Redesigning a minibinder against an AhpD family alkylhydroperoxidase

Our target was an AhpD family alkylhydroperoxidase from Chelatococcus, or possibly one domain of it: MRTIKAYDIIPDIFTAARRLNGDIEALGLDMRLVELVKTRASQMNGCAYCVHMHAGSAVKKYGEKPERLYLLPAWRESTAFDARERAALACAEAMTRMDDHAAIVEAATGLDAHFSEKEVVALTALLAMINFWNRIAVGFGTQHPPV

The starting binder was: SSVSLQEVQMPVDDMTHEEAVEHLKGAMDQLREDIKTGTPEEARDAKRKLRYAQVSYADSKRKAQ

Modelled complex:
Amino acid sequence: MRTIKAYDIIPDIFTAARRLNGDIEALGLDMRLVELVKTRASQMNGCAYCVHMHAGSAVKKYGEKPERLYLLPAWRESTAFDARERAALACAEAMTRMDDHAAIVEAATGLDAHFSEKEVVALTALLAMINFWNRIAVGFGTQHPPV
Amino acid sequence: SSVSLQEVQMPVDDMTHEEAVEHLKGAMDQLREDIKTGTPEEARDAKRKLRYAQVSYADSKRKAQ
């Protein structure tokens, strides 16, 4: 598998992207929710590096239960996720697929019952950024550490 | 030996925030030394990498508090 060390090739671009991540996260979304939606988007995009990183961070840093992460690909069928998390996960899926405009609008509208307008914008920006990182990691062959 | 941001950042993603702060501090110290002792091209490269490491460090430090 071909691996490209993109950070070393164009570090200023990734500096800007890392700063943008930090600014988005400073808008106040709960980091356990943040890692949950990042993990789901990363699963959908087949980004093993990102799944390992965000699921690991969720457990090690934010008190996430491994069993909830096992259930995450089937979250619609599970009672382990509350209404706020389910609204965010619906958006994570719709905005990662980007192939059904009506589904995106429906999922985004469904956030209004559980998130402030600021949180809706922050979540949307966060989902765009995790999709950016998924493409970089998959496209350049970034490997997770041995498990 | 020159610093690789790929190799610096990968362990940060798998560390506690406190561990990441110390790790990044060490990487920044090496980059500052490279700036002092490198050719002009090596120093410019190290400066770009230092900017990245500083952003990663600030993020980890905020999250460790």

Every structure and every effect of a sequence change described here came from computer prediction, with nothing measured.

Carrying D59N, the binder was predicted to be severely impaired relative to the starting design, our current lead. Asp59, in the binder's third helix, had formed a salt bridge with the target's Arg18, despite lying near the like-charged Glu25. Neutral asparagine could not be placed reliably, so the charge may have mattered.

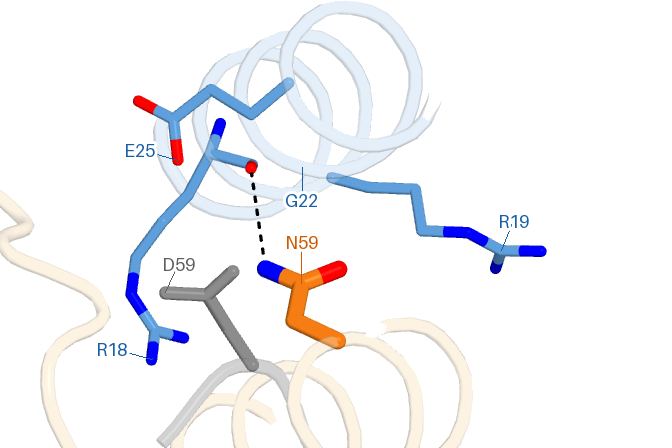
D59N near target Arg18 and Glu25, with the old side chain gray, the new one orange and target residues blue. Only one of the repeated predictions is pictured each time, with dashes for its possible hydrogen bonds; only those that persist from model to model count as bonds in the text.

Next came L5A+V12L+R51M: a much worse binder, by prediction. The binder's Leu5 had packed against target Tyr7, its Val12 had grazed Lys61, and its Arg51 had paired with Asp12. No dependable pose emerged. Less hydrophobic surface and a missing positive charge were both plausible causes, and we set the variant aside.

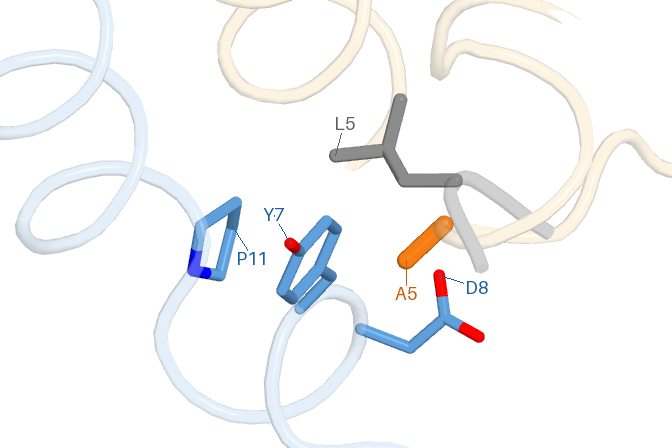
L5A, overlaid on the earlier pose, near target Tyr7 and Asp8.

S4H+M15D+T16Y left the modelled hold on the target far looser than the current lead's. In the binder's loops, Ser4 had hydrogen-bonded to target Asp8, Met15 had made a backbone hydrogen bond to target Lys61, and Thr16 had no steady partner. The variant's position was uncertain, and no single replacement could be blamed.

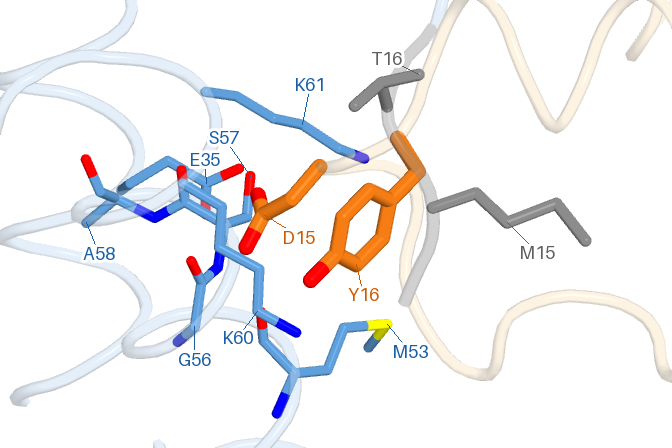
M15D and T16Y, overlaid on the earlier pose, near target Lys60 and Lys61.

With D13R, affinity was expected to fall sharply. Asp13, in the binder's first helix, had hydrogen-bonded to the target's Tyr49 and rested against Met53. Arginine gave no trustworthy pose, perhaps because a long, positive side chain fitted poorly where a short hydrogen-bond acceptor had been.

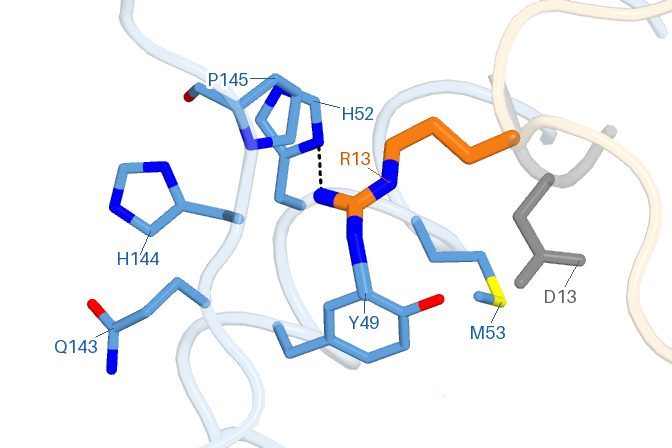
D13R near target Tyr49 and Met53.

When Q9H was made, the binder was predicted to bind worse. Gln9, also in the binder's first helix, had lain against target Tyr7. A rigid imidazole may follow that ring's surface less easily than flexible glutamine, though the new pose was too uncertain to tell. We kept glutamine.

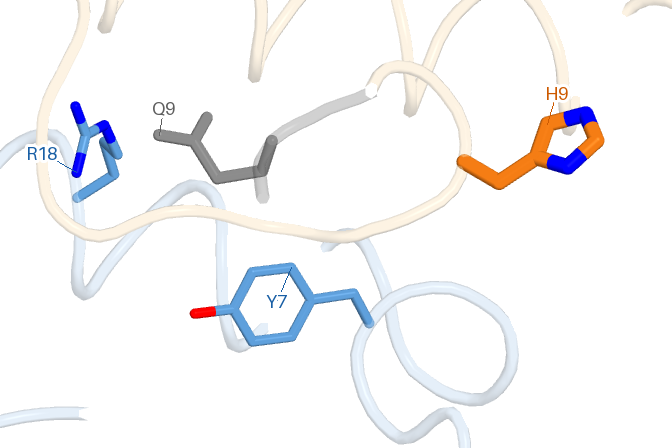
Q9H, overlaid on the earlier pose, near target Tyr7 and Arg18.

As for Q6K+Y52H+R62K, computed binding suffered badly, and no clear pose remained. The binder's Gln6 had packed against target Lys5, where another lysine might be repelled. Its Tyr52 had spread across Tyr7, Phe14, Thr15 and Arg18, a surface that histidine would cover less fully. Its Arg62 had only brushed Gly22. These effects could not be separated.

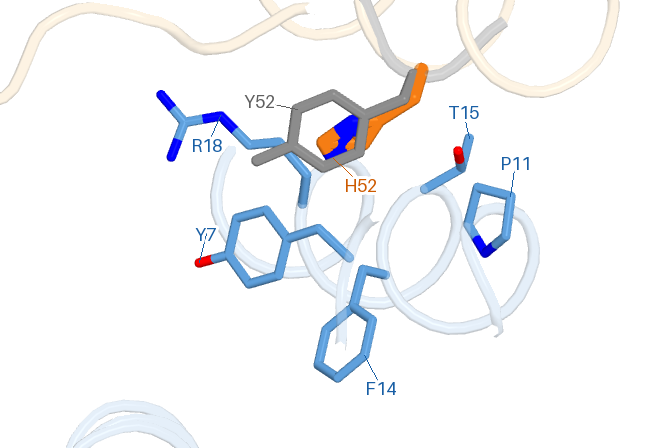
Y52H, overlaid on the earlier pose, near target Tyr7, Phe14, Thr15 and Arg18.

Bearing R48I+S56P+R62A, the binder was greatly impaired in the prediction, with no settled placement. Its Arg48 had packed on target Pro11 and Asp12, while Ser56 and Arg62 had made only glancing contact. Isoleucine lacks arginine's reach and charge, and proline could have disrupted the third helix, but neither was tested alone.

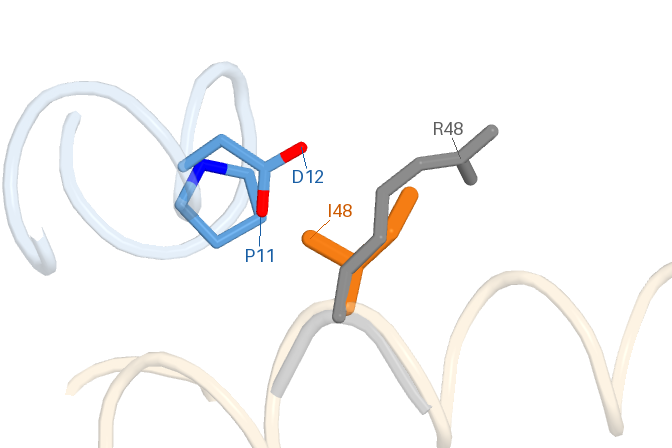
R48I, overlaid on the earlier pose, near target Pro11 and Asp12.

Then M10I: a better predicted binder. Met10, in the binder's first helix, had scarcely reached the target's Tyr49 and Gln143. Isoleucine packed against Tyr49 and Thr142, while binder Asp13 gained packing on Tyr49 and binder Asp14 on Pro145. Closer seating of this helix probably explained the gain, and the variant became the current lead.

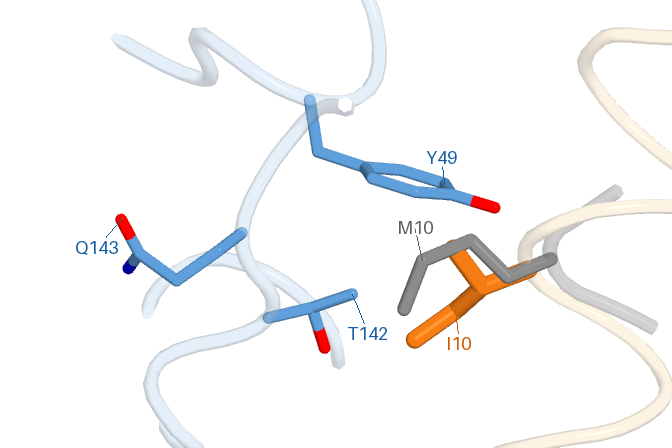
M10I near target Tyr49, Thr142 and Gln143.

S4D loosened the computed hold considerably. The binder's Ser4 had hydrogen-bonded to target Asp8; aspartate instead formed a salt bridge with Lys5, and the pose shifted. Binder Leu5 lost its backbone bond to Asp8, and Gln6 its contacts with Lys5 and Ala6. New hydrogen bonds to target Lys61, Tyr62 and Arg18 evidently did not compensate. Repulsion from Asp8 may have driven the shift, so serine stayed.

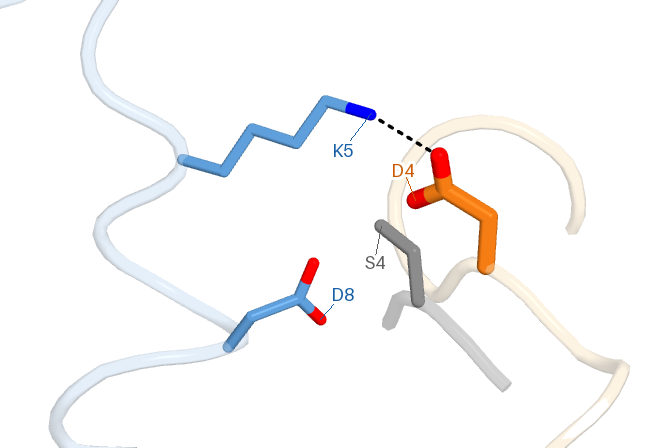
S4D near target Lys5 and Asp8.

In the case of K63R, expected affinity dropped steeply. Lys63, near the end of the binder's third helix, had formed a salt bridge with target Glu25. Arginine preserved the charge yet yielded no reliable pose. The contacts did not explain so large a loss.

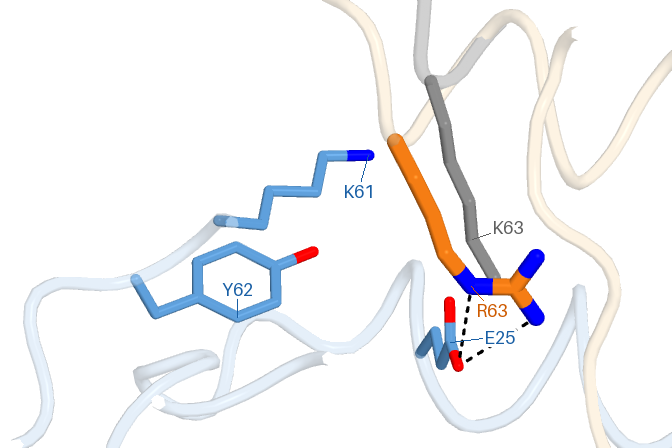
K63R near target Glu25, Lys61 and Tyr62.

Once L5M+Q6M+Q9N was made, the binder was predicted to bind far worse, and it moved on the target. Its Met5 still packed on target Tyr7 but lost the backbone bond to Asp8. Met6 gave up glutamine's packing and its hydrogen bonds to the backbone of Ala6 and Tyr7, while Asn9 left Tyr7 and merely grazed Tyr49. Binder Ser4, Glu7 and Ile10 also lost contacts. The first helix seemed to have come unseated, outweighing gains at target Tyr62 and Arg18.

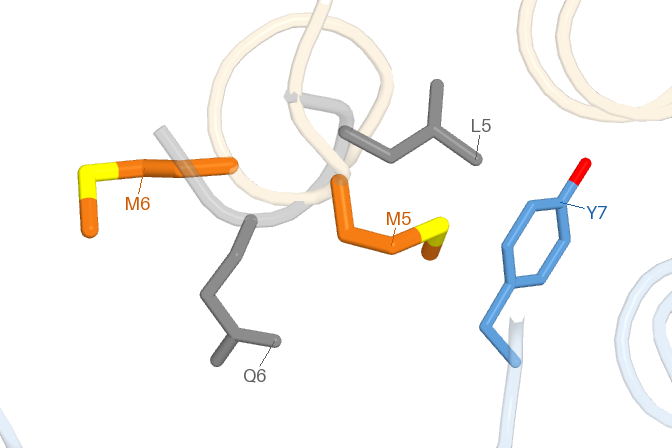
Q6M and L5M near target Tyr7, with the old binder overlaid on the new pose.

Turning to V55M, modelled binding suffered heavily. Val55, in the binder's third helix, had nestled against the target's Arg18 and Arg19, whose hydrocarbon stems can support a small nonpolar group. Methionine may have been too long for that space, although there was no credible pose to confirm it.

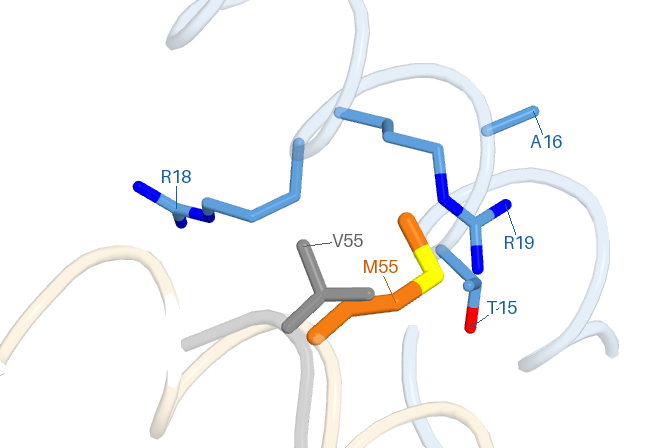
V55M, overlaid on the earlier pose, near target Arg18 and Arg19.

Carrying E18P, the binder was predicted to improve on the current lead. Neither glutamate nor proline at this position in its second helix touched the target steadily, so contacts offered no explanation. Proline is often comfortable in a helix's first turn and might have steadied the fold. We carried it forward alongside Ile10.

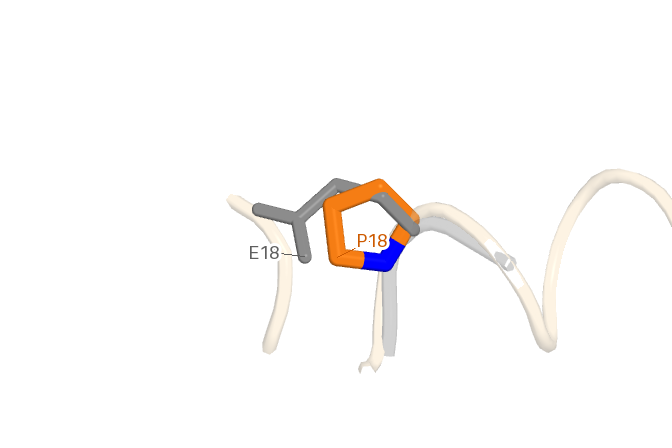
E18P, with no target residue close enough to be drawn.

Next, S4N+Q6F+Q9M: a far worse binder in the model, with no convincing placement. The binder's Ser4 had bonded to target Asp8, Gln6 to the backbone of Ala6 and Tyr7, and Gln9 had packed on Tyr7. Phenylalanine cannot reproduce glutamine's side-chain hydrogen bonds, which may have contributed, but all three replacements remained suspects.

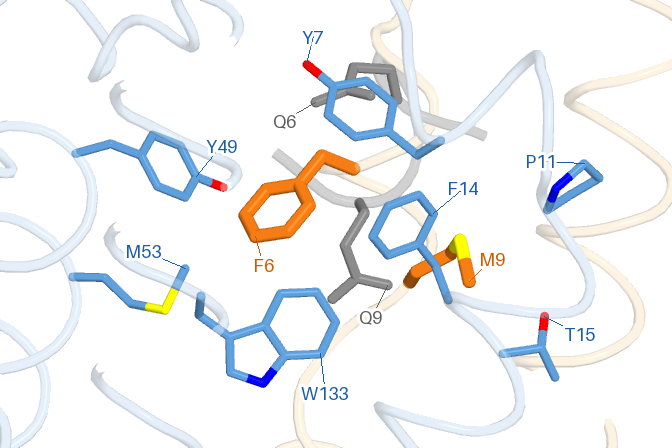
Q6F and Q9M near target Tyr7, Phe14 and Tyr49.

I10M left the predicted hold much looser than the current lead's. The restored methionine packed on target Pro145 instead of Tyr49 and Thr142. Binder Gln9 lost Tyr7, and binder Tyr52 traded its hydrogen bond with Arg18 for packing. The binder did gain a hydrogen bond from Gln6 to Thr142 and a salt bridge from Asp59 to Arg18, but these apparently counted for less. Isoleucine stayed.

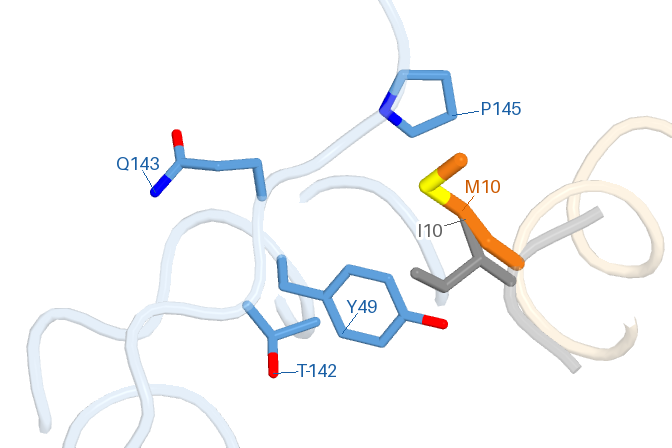
I10M near target Tyr49, Thr142 and Pro145.

With Y52L, affinity was expected to decrease greatly. In the current lead, the binder's Tyr52 packed on target Tyr7 and Phe14, made a backbone hydrogen bond with Thr15, and hydrogen-bonded to Arg18. Leucine gave no secure pose. Hydrophobicity alone seemed insufficient here without the broad ring and its hydroxyl.

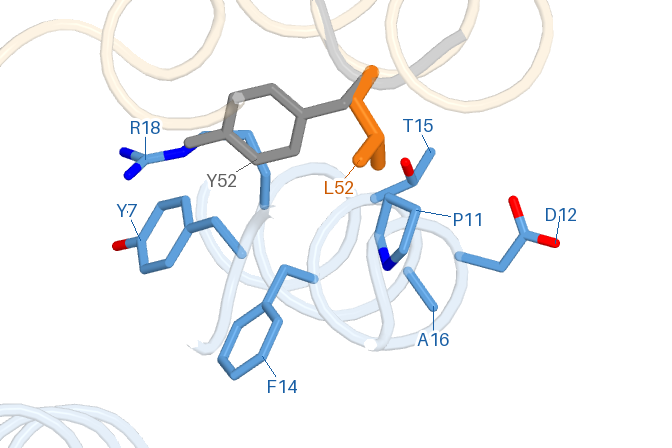
Y52L, overlaid on the earlier pose, near target Tyr7, Phe14, Thr15 and Arg18.

When T16I+H17P+R44K was introduced, the binder was predicted to bind much worse, and its placement became doubtful. Of the original binder residues, only His17 had made steady contact, against target Lys61. Proline could have removed that packing or strained the start of the second helix, though the other replacements might have contributed.

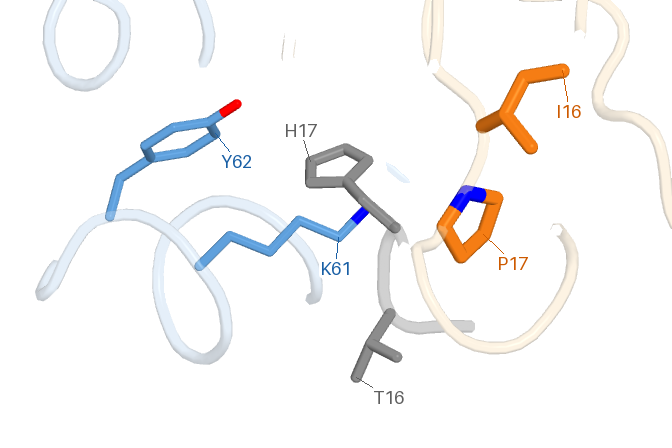
H17P and T16I, overlaid on the earlier pose, near target Lys61 and Tyr62.

As for I10M+P11K+H17F, computed binding improved. This time the binder's Met10 packed on target Tyr49 and Thr142, just as isoleucine had. Lys11, like the proline before it, had no steady partner, and Phe17 took over histidine's packing on target Lys61. Binder Gln6 gained a backbone hydrogen bond to Asp8, while binder Asp14 lost its salt bridge with Lys60. Since I10M alone had been harmful, its companions presumably changed its setting. Removing proline may have relaxed the first helix, or phenylalanine may have suited the lysine's stem, but neither was isolated. This became the current lead.

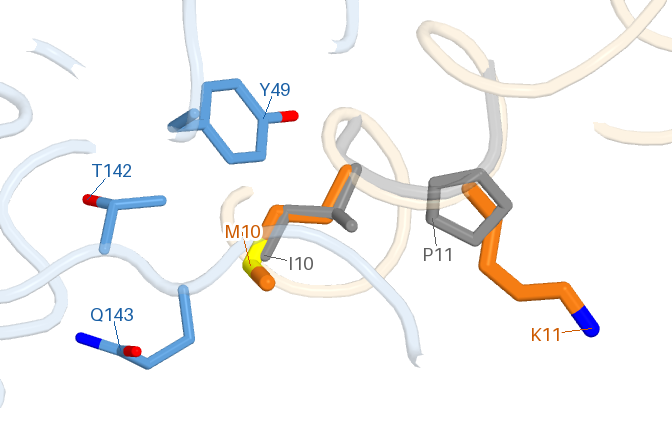
I10M and P11K near target Tyr49, Thr142 and Gln143.

That variant was the best overall, predicted to bind far better than the start and with a confidently modelled interface. With methionine back at position 10, its net replacements were P11K+H17F+E18P.

The final sequence was: SSVSLQEVQMKVDDMTFPEAVEHLKGAMDQLREDIKTGTPEEARDAKRKLRYAQVSYADSKRKAQ

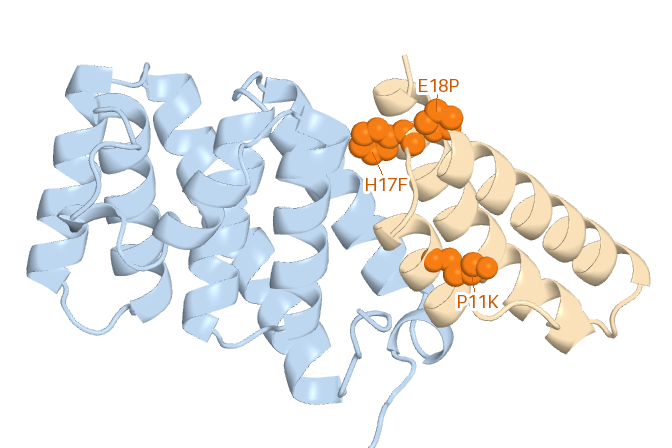
The whole final complex, with the target pale blue, the binder pale orange and side chains that differ from the start as orange spheres.

So what did this target want? Along its Lys5 to Asp8 stretch, the predictions favored a small, neutral hydrogen-bonding serine at binder position 4, leucine at 5, and glutamines at 6 and 9, although the evidence for 5 and 6 came only from combined replacements. Against target Tyr49, they favored a short acid at binder position 13 and a hydrophobic residue at 10 that also reached Thr142. Whether isoleucine or methionine served best depended on the surrounding sequence.

On the binder's third helix, the predictions favored tyrosine at 52, spanning target Tyr7, Phe14, Thr15 and Arg18, and compact valine at 55. Aspartate at 59 was preferred, although the final model lacked its salt bridge, as was lysine at 63 opposite Glu25. Binder Arg48, Lys49 and Arg51 met the target's acidic Asp8 and Asp12, and a ring at binder position 17 lay against Lys61.

The predictions argued against an acid facing Asp8, arginine at binder position 13, a longer side chain at 55 and loss of the ring at 52. Even conservative swaps at established contacts were costly, whereas every predicted gain included a change at a position that had touched the target lightly or not at all.